Mutating a nanobody against a DUF2170 domain-containing protein

Target, a DUF2170 domain-containing protein from Gammaproteobacteria: MNTQDLAIRFSELNGYQGYDFDCQLIPGDTDVLQIVVSDFEELPVYISTTETQILCISYLWSEDEVEQAKRAEMMELMLEINIPMPLSAFSKIGDKYVIFGALMADSSFEDIVHEVITLAENSVEAISAMTDFLK

Starting nanobody (the binder, numbered sequentially along the chain): QVQLQESGGGLVQPGGSLRLSCAASGFTFSSYRMRWYRQAPGEEREFVAFILASSGVTNYADSVKGRFTISRDNGKNTLYLQMNSLKPEDTAVYFCVAVDGFANLSWGQGTQVTVSS

Here is the predicted structure of the unmutated complex.
């Protein structure tokens, strides 16, 4: 299922587990689907696909927002949280700190929707939990 | 194009209050994380407060906790900072900041706050 197919499928959802979804394809070098989950509008989920996986990403903050004296402690805590945090893990893309989830390319649409919701929920929790490390 | 215009700065005596406003346009304000930063002369910019759009989660720098309150009115596309019990060390240019879905920051021009007797 490519990003265009996913956009259609998400657009057809209405009131799924109390959430609504607003979807937008973002042009670029690769197709990216932006999904805005209701109640989490400021932390969109970005979906990209390859032959092997579906990658869901939420962007949290940039490197220049990190209190440098606390950077190592923050990264240690992120590594520790990656195990108990459901369906998501902290990482970096360039200068951006993210959380992401990866699914098999042939995952069901229901599994993809569940990943997107979980990632949006985790994004808000991540911002709240990590505020003390930011400047 | 994101546009942010701060207002409400000025000269105030220690212990006084000010309310800063930031008028936003050129983007869907209700979908953006918003922050206040400040920069005193000769210093690096410093985080003051943030507010999430939908959840309303807020946080503050330790130096302003209990004295400053960040808020937003999504219907008016406006961010606010209520500053109470002002101290001379609060003297700075205060910047409104919008954070997009890729965690890129857009900055306002700033408004000067001066706390002096």
């Amino acid at each position: 299922m490519n990003t265009q197919d996913l956009a259609i499928r998400f657009s057809e959802l209405n009131g799924y587990q109390g959430y609504d979804f607003d979807c937008q394809l973002i042009p670029g070098d690769t197709d990216v689907l932006q999904i805005v989950v209701s109640d989490f509008e400021e932390l969109p989920v970005y979906i990209s696909t390859t032959e092997t996986q579906i990658l869901c990403i939420s962007y949290l903050w940039s490197e220049d927002e990190v209190e440098q004296a606390k950077r190592a402690e923050m990264m240690e805590l992120m590594l520790e949280i990656n195990i108990p945090m459901p369906l998501s893990a902290f990482s970096k893309i360039g200068d951006k700190y993210v959380i992401f989830g990866a699914l098999m390319a042939d995952s069901s649409f229901e599994d993809i929707v569940h990943e997107v919701i979980t990632l949006a929920e985790n994004s808000v929790e991540a911002i709240s939990a990590m505020t003390d490390f930011l400047k | 194009q994101v546009q942010l215009q701060e207002s409400g700065g000025g000269l105030v005596q220690p212990g006084g209050s000010l309310r800063l406003s930031c008028a936003a346009s050129g983007f869907t304000f209700s979908s953006y994380r918003m922050r206040w930063y400040r920069q005193a002369p000769g210093e690096e910019r410093e985080f003051v407060a943030f507010i999430l759009a939908s959840s309303g989660v807020t946080n503050y720098a330790d130096s302003v906790k209990g004295r400053f309150t960040i808020s937003r009115d999504n219907g008016k596309n406006t961010l606010y900072l209520q500053m109470n019990s002002l101290k001379p060390e609060d003297t700075a240019v205060y910047f409104c900041v919008a954070v997009d879905g890729f965690a890129n920051l857009s900055w306002g021009q700033g408004t000067q706050v001066t706390v002096s007797s």

All structures and effects on binding described here were computed, not measured.

1. R33S, in CDR1 of the starting template, was predicted to be severely damaging. The arginine had rested against target E42 and L43 and hydrogen bonded to the backbone of target Y59 and L60. Serine is probably too short to span that space, and the mutant could not be placed reliably on the target.

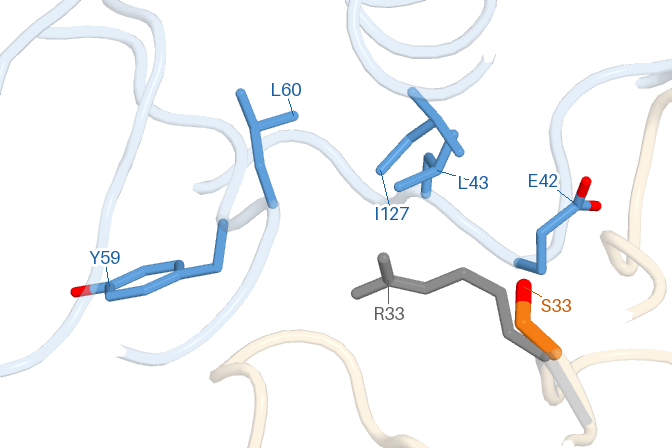
R33S overlaid on the earlier pose near target E42, L43, Y59 and L60, with the old side chain gray, the new one orange and target residues blue. In every panel, a dashed line is a polar contact in that particular model; only those that persist from model to model count as bonds in the text.

2. The CDR3 mutation F102H was predicted to be deleterious. Phenylalanine had lain against target I26, Y46 and Y59, with its backbone bonded to target K96. Histidine kept both tyrosines and hydrogen bonded to Y46, but lost I26 and K96. A smaller, polar ring seemed a poorer match for this hydrophobic patch.

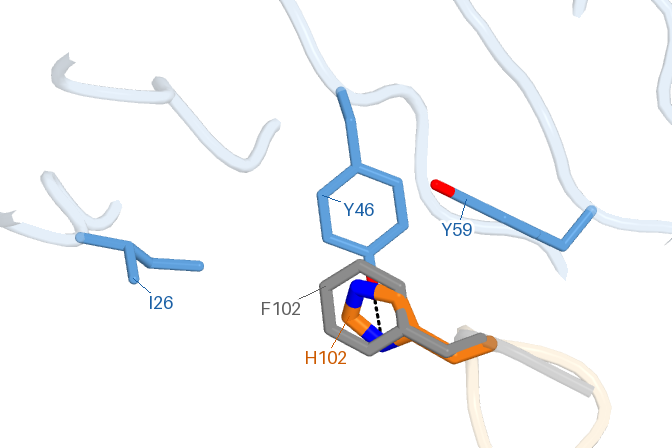
F102H with target I26, Y46 and Y59.

3. F102P was predicted to be highly deleterious, and gave no trustworthy binding orientation. Proline removes the aromatic ring and constrains the backbone, either of which could have disrupted the fit of CDR3.

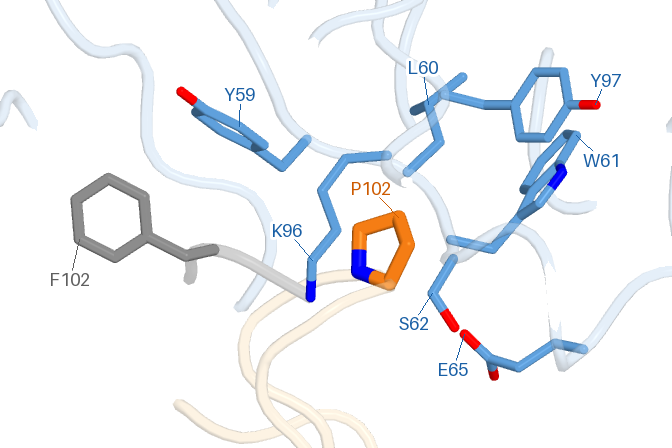
F102P overlaid on the earlier pose near target Y59, W61 and K96.

4. For F102L, the predicted effect was damaging. Leucine still touched target Y46 and Y59 but lost I26 and the K96 bond. Hydrophobicity alone was apparently insufficient, and the broad, flat phenyl ring probably covered the patch better.

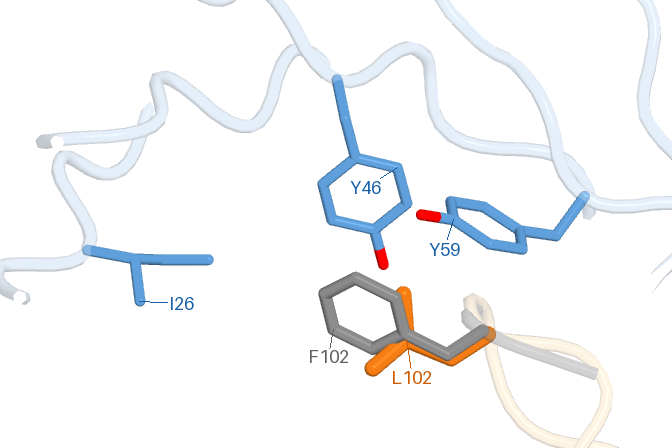
F102L with target I26, Y46 and Y59.

5. S55R, in CDR2, was predicted to be strongly beneficial. Serine had only grazed target D39, E42 and V124, whereas arginine lay against V124 on a target helix. Binder S30, L52 and S54 also gained contacts with target E41, L43 and F40, respectively. Longer reach and a positive charge in acidic surroundings plausibly helped. This mutant became the template.

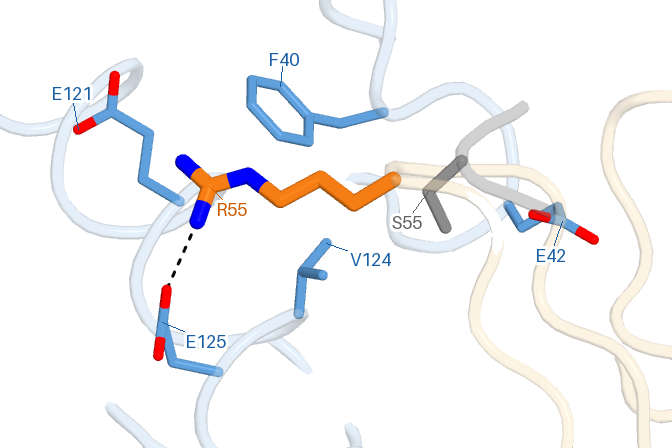
S55R with target F40, E42, E121, V124 and E125.

6. Together, R55S/V57I/L105K were predicted to be very damaging. Binder position 55 lost its packing against target V124, I57 touched target S128 as valine had, and K105 exchanged contact with target E65 for a salt bridge to D64. Undoing the previous gain was the likeliest cause, although the mutations were not separated here.

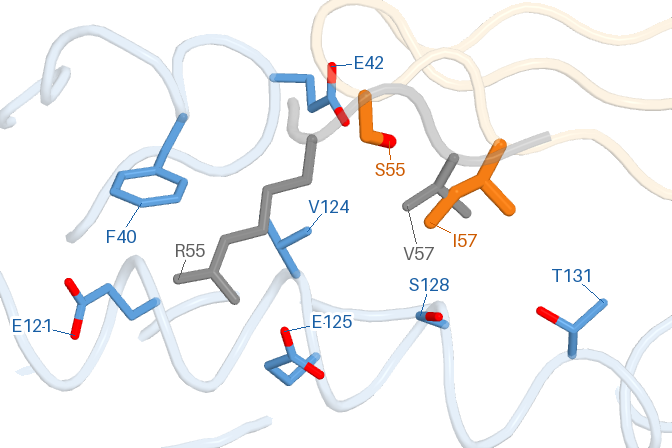
R55S and V57I with target E42, V124, E125 and S128.

7. In CDR3, A103Q was predicted to be strongly deleterious. Glutamine kept alanine's contacts with target Y59, W61 and K96 and added L60. However, binder R33 lost target L43, and framework Y37 lost the target's terminal K135. In this template, the extra bulk may have shifted other parts of the interface.

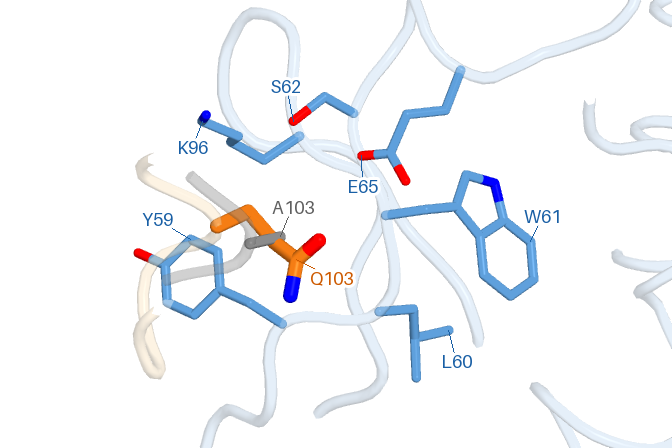
A103Q with target Y59, L60, W61 and K96.

8. N104W was predicted to be severely damaging. The CDR3 asparagine had hydrogen bonded to target K96, and with tryptophan no dependable complex emerged. A large indole was probably a poor substitute for a compact amide at this polar site.

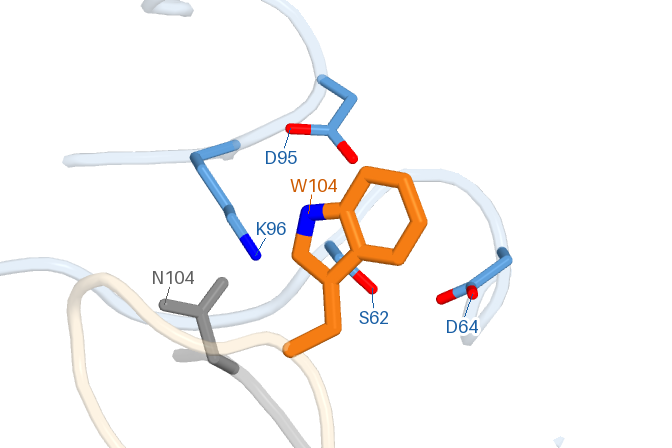
N104W overlaid on the earlier pose near target S62, D64, D95 and K96.

9. On its own, L105K was predicted to be neutral and was not retained. Leucine's packing against target E65 gave way to a salt bridge with target D64, apparently an even trade. This pointed to the CDR2 mutations as the source of the loss in mutant 6.

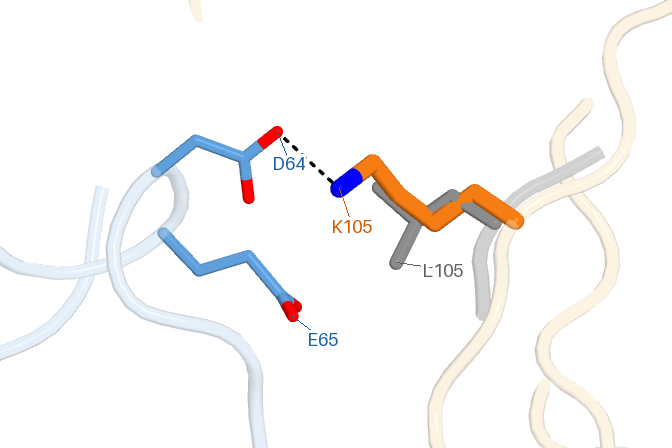
L105K with target D64 and E65.

10. The combination S31F/G101L/F102Y was predicted to be highly deleterious. Binder S31 had been at the fringe of target E41 and E42, G101 had bonded to target Y46 through its backbone, and F102 had touched target Y46 and Y59. All three side chains grew, so crowding was plausible, but no reliable arrangement emerged and none could be singled out.

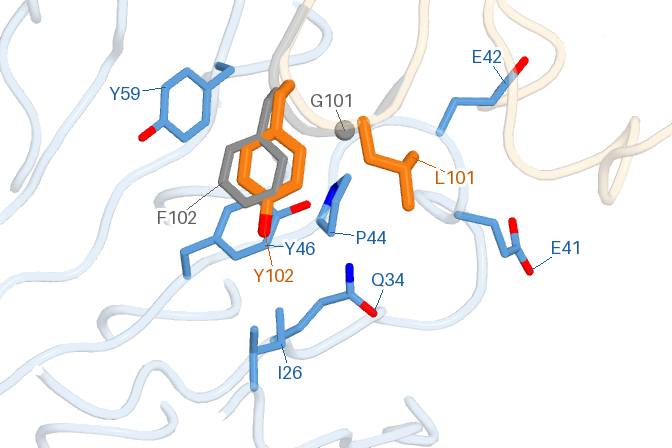
F102Y and G101L with target I26, P44, Y46 and Y59.

11. L52R/S54T/N59T, all in CDR2, were predicted to be strongly damaging. R52 formed a salt bridge with target E42 but gave up leucine's contacts with target L43 and I127. T54 lost target F40, T59 lost the hydrogen bond to target T131, and binder A53 lost its backbone bond to E42. The new charge pair apparently could not offset these combined losses.

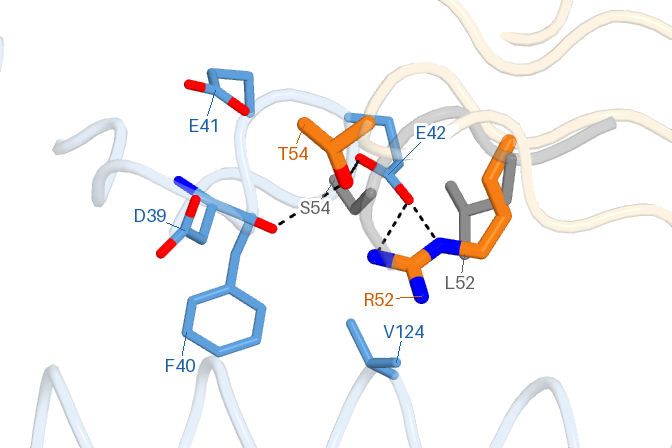
S54T and L52R with target D39, F40, E41, E42 and V124, with the old binder overlaid on the new pose.

12. V57L was predicted to be tolerated, with no real gain. Leucine sat against target S128 just as valine had, so the additional carbon found no new partner. The template kept valine.

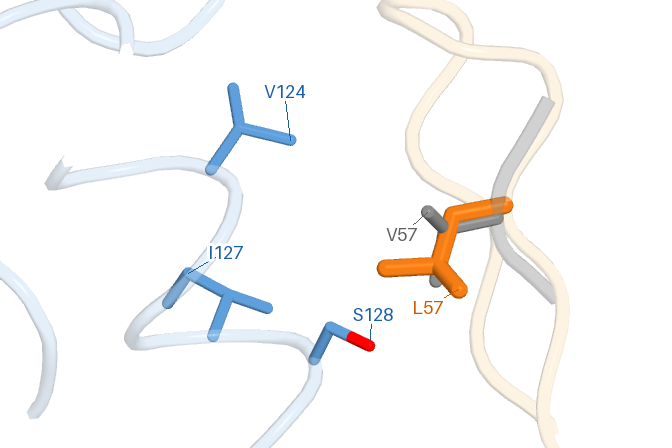
V57L with target V124, I127 and S128.

13. For V57N, the prediction was neutral. Asparagine replaced packing against target S128 with a hydrogen bond to it, while binder S30 lost its bond to target E41. Position 57 seemed to accept both polar and nonpolar side chains, and valine again stayed.

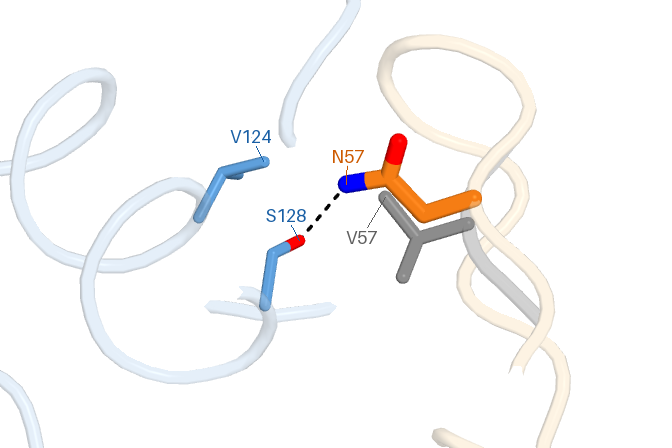
V57N with target V124 and S128.

14. A103Y was predicted to be deleterious. Tyrosine reached target L60, S62 and E65, hydrogen bonding to the last, but lost target Y59 and the backbone bond to K96. Binder Y37 again let go of target K135, and binder N59 lost its bond to target T131. As in mutant 7, a larger residue seemed to gain contacts locally at a cost elsewhere.

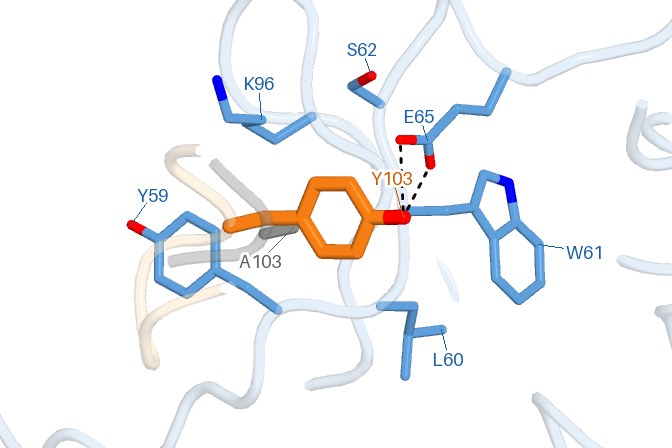
A103Y with target Y59, W61, S62, E65 and K96.

15. The CDR2 mutation A53P was predicted to be damaging. Alanine's backbone had hydrogen bonded to target E42, whereas proline, which has no amide hydrogen, merely touched it. Framework R72 also lost its salt bridge to E42, suggesting that polar bonds to this glutamate mattered.

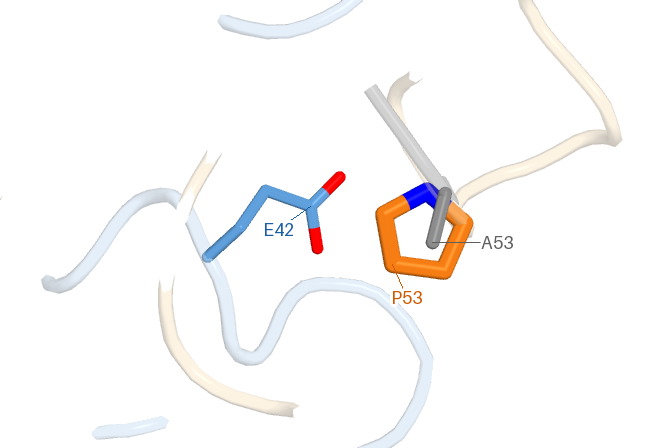
A53P with target E42.

16. S31K was predicted to be advantageous. Serine had made only marginal contact with target E41 and E42, while lysine extended from CDR1 to form a salt bridge with target D22. It probably helped by reaching a new acidic partner without sacrificing existing contacts. The mutation joined S55R in the template.

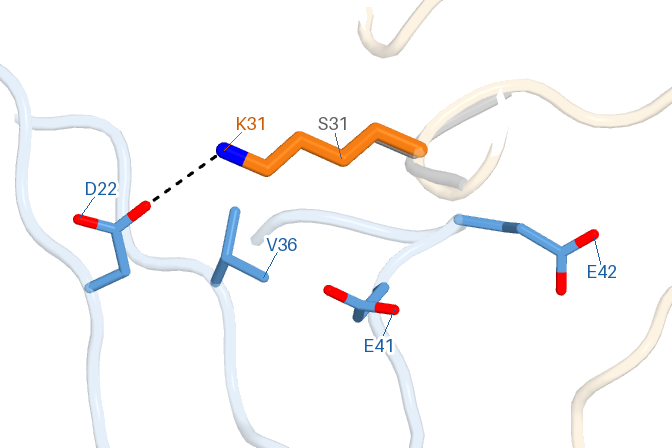
S31K with target D22, V36, E41 and E42.

17. In combination, S30R/A103Q/L105K were predicted to be beneficial and were carried into the template. R30 formed a salt bridge with target E41, which serine had only brushed. Q103 kept contact with target W61 and K96, left Y59, and hydrogen bonded to target S62 and E65. K105 paired with both target D64 and E65. Alone, in the previous template, A103Q had been predicted to be strongly deleterious and L105K neutral. The gain could therefore have come from S30R, which was never isolated, or from the residues acting together.

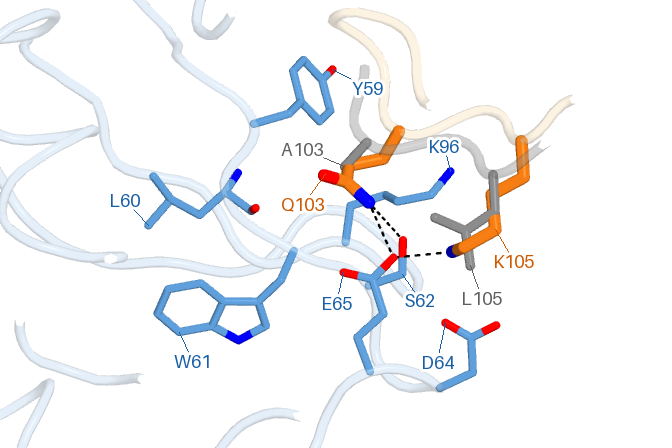
A103Q and L105K with target W61, S62, D64, E65 and K96.

18. R33K was predicted to be tolerated but offered no advantage, so arginine stayed. Lysine lost target E42, L43 and Y59, but kept the bond to the target L60 backbone and gained a salt bridge with target E65. Set beside R33S, this suggested that a long, basic side chain mattered more than arginine specifically.

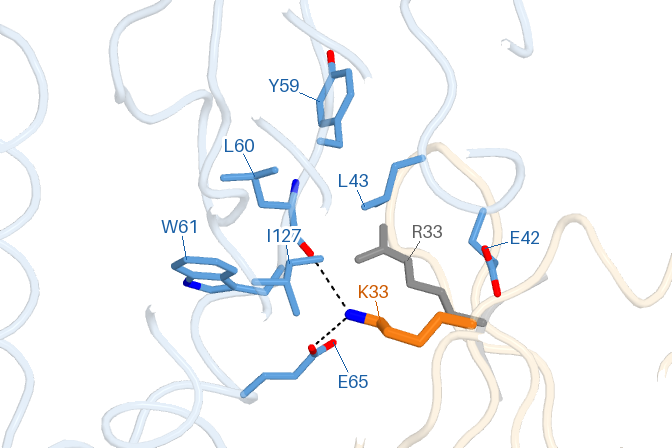
R33K with target E42, L43, Y59, L60 and E65.

The best design overall was mutant 17, carrying S30R/S31K/S55R/A103Q/L105K. It was predicted to bind far better than the starting nanobody, with a confidently modelled interface.

Final sequence: QVQLQESGGGLVQPGGSLRLSCAASGFTFRKYRMRWYRQAPGEEREFVAFILASRGVTNYADSVKGRFTISRDNGKNTLYLQMNSLKPEDTAVYFCVAVDGFQNKSWGQGTQVTVSS

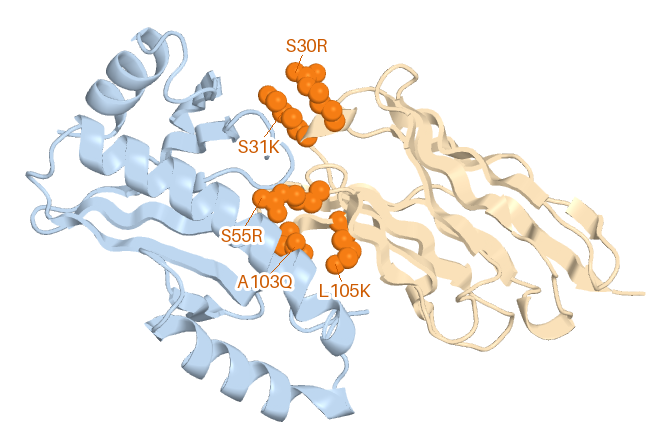
The final complex, with the target pale blue, the binder pale orange and side chains that differ from the start as orange spheres.

For this target, the predictions favored long, basic side chains facing its acidic surface. In the final model, binder K31 paired with target D22, and binder R55 lay on target V124 and paired with E125, both after mutations that helped individually. Binder R30 met target E41, and binder R35 and K105 met target E65, though their separate value was not established. Binder position 33 did well with arginine or lysine reaching the target backbone at L60.

The predictions also favored keeping binder F102 on target I26, Y46 and Y59, L52 on target L43 and I127, a free backbone amide at binder 53 for target E42, and the small, polar N104. Binder position 57 was permissive, while glutamine at 103 appeared in an improved design only alongside other mutations. They argued against serine at binder 33, proline at 53, histidine, leucine or proline at 102, enlarging 103 on its own, and tryptophan at 104.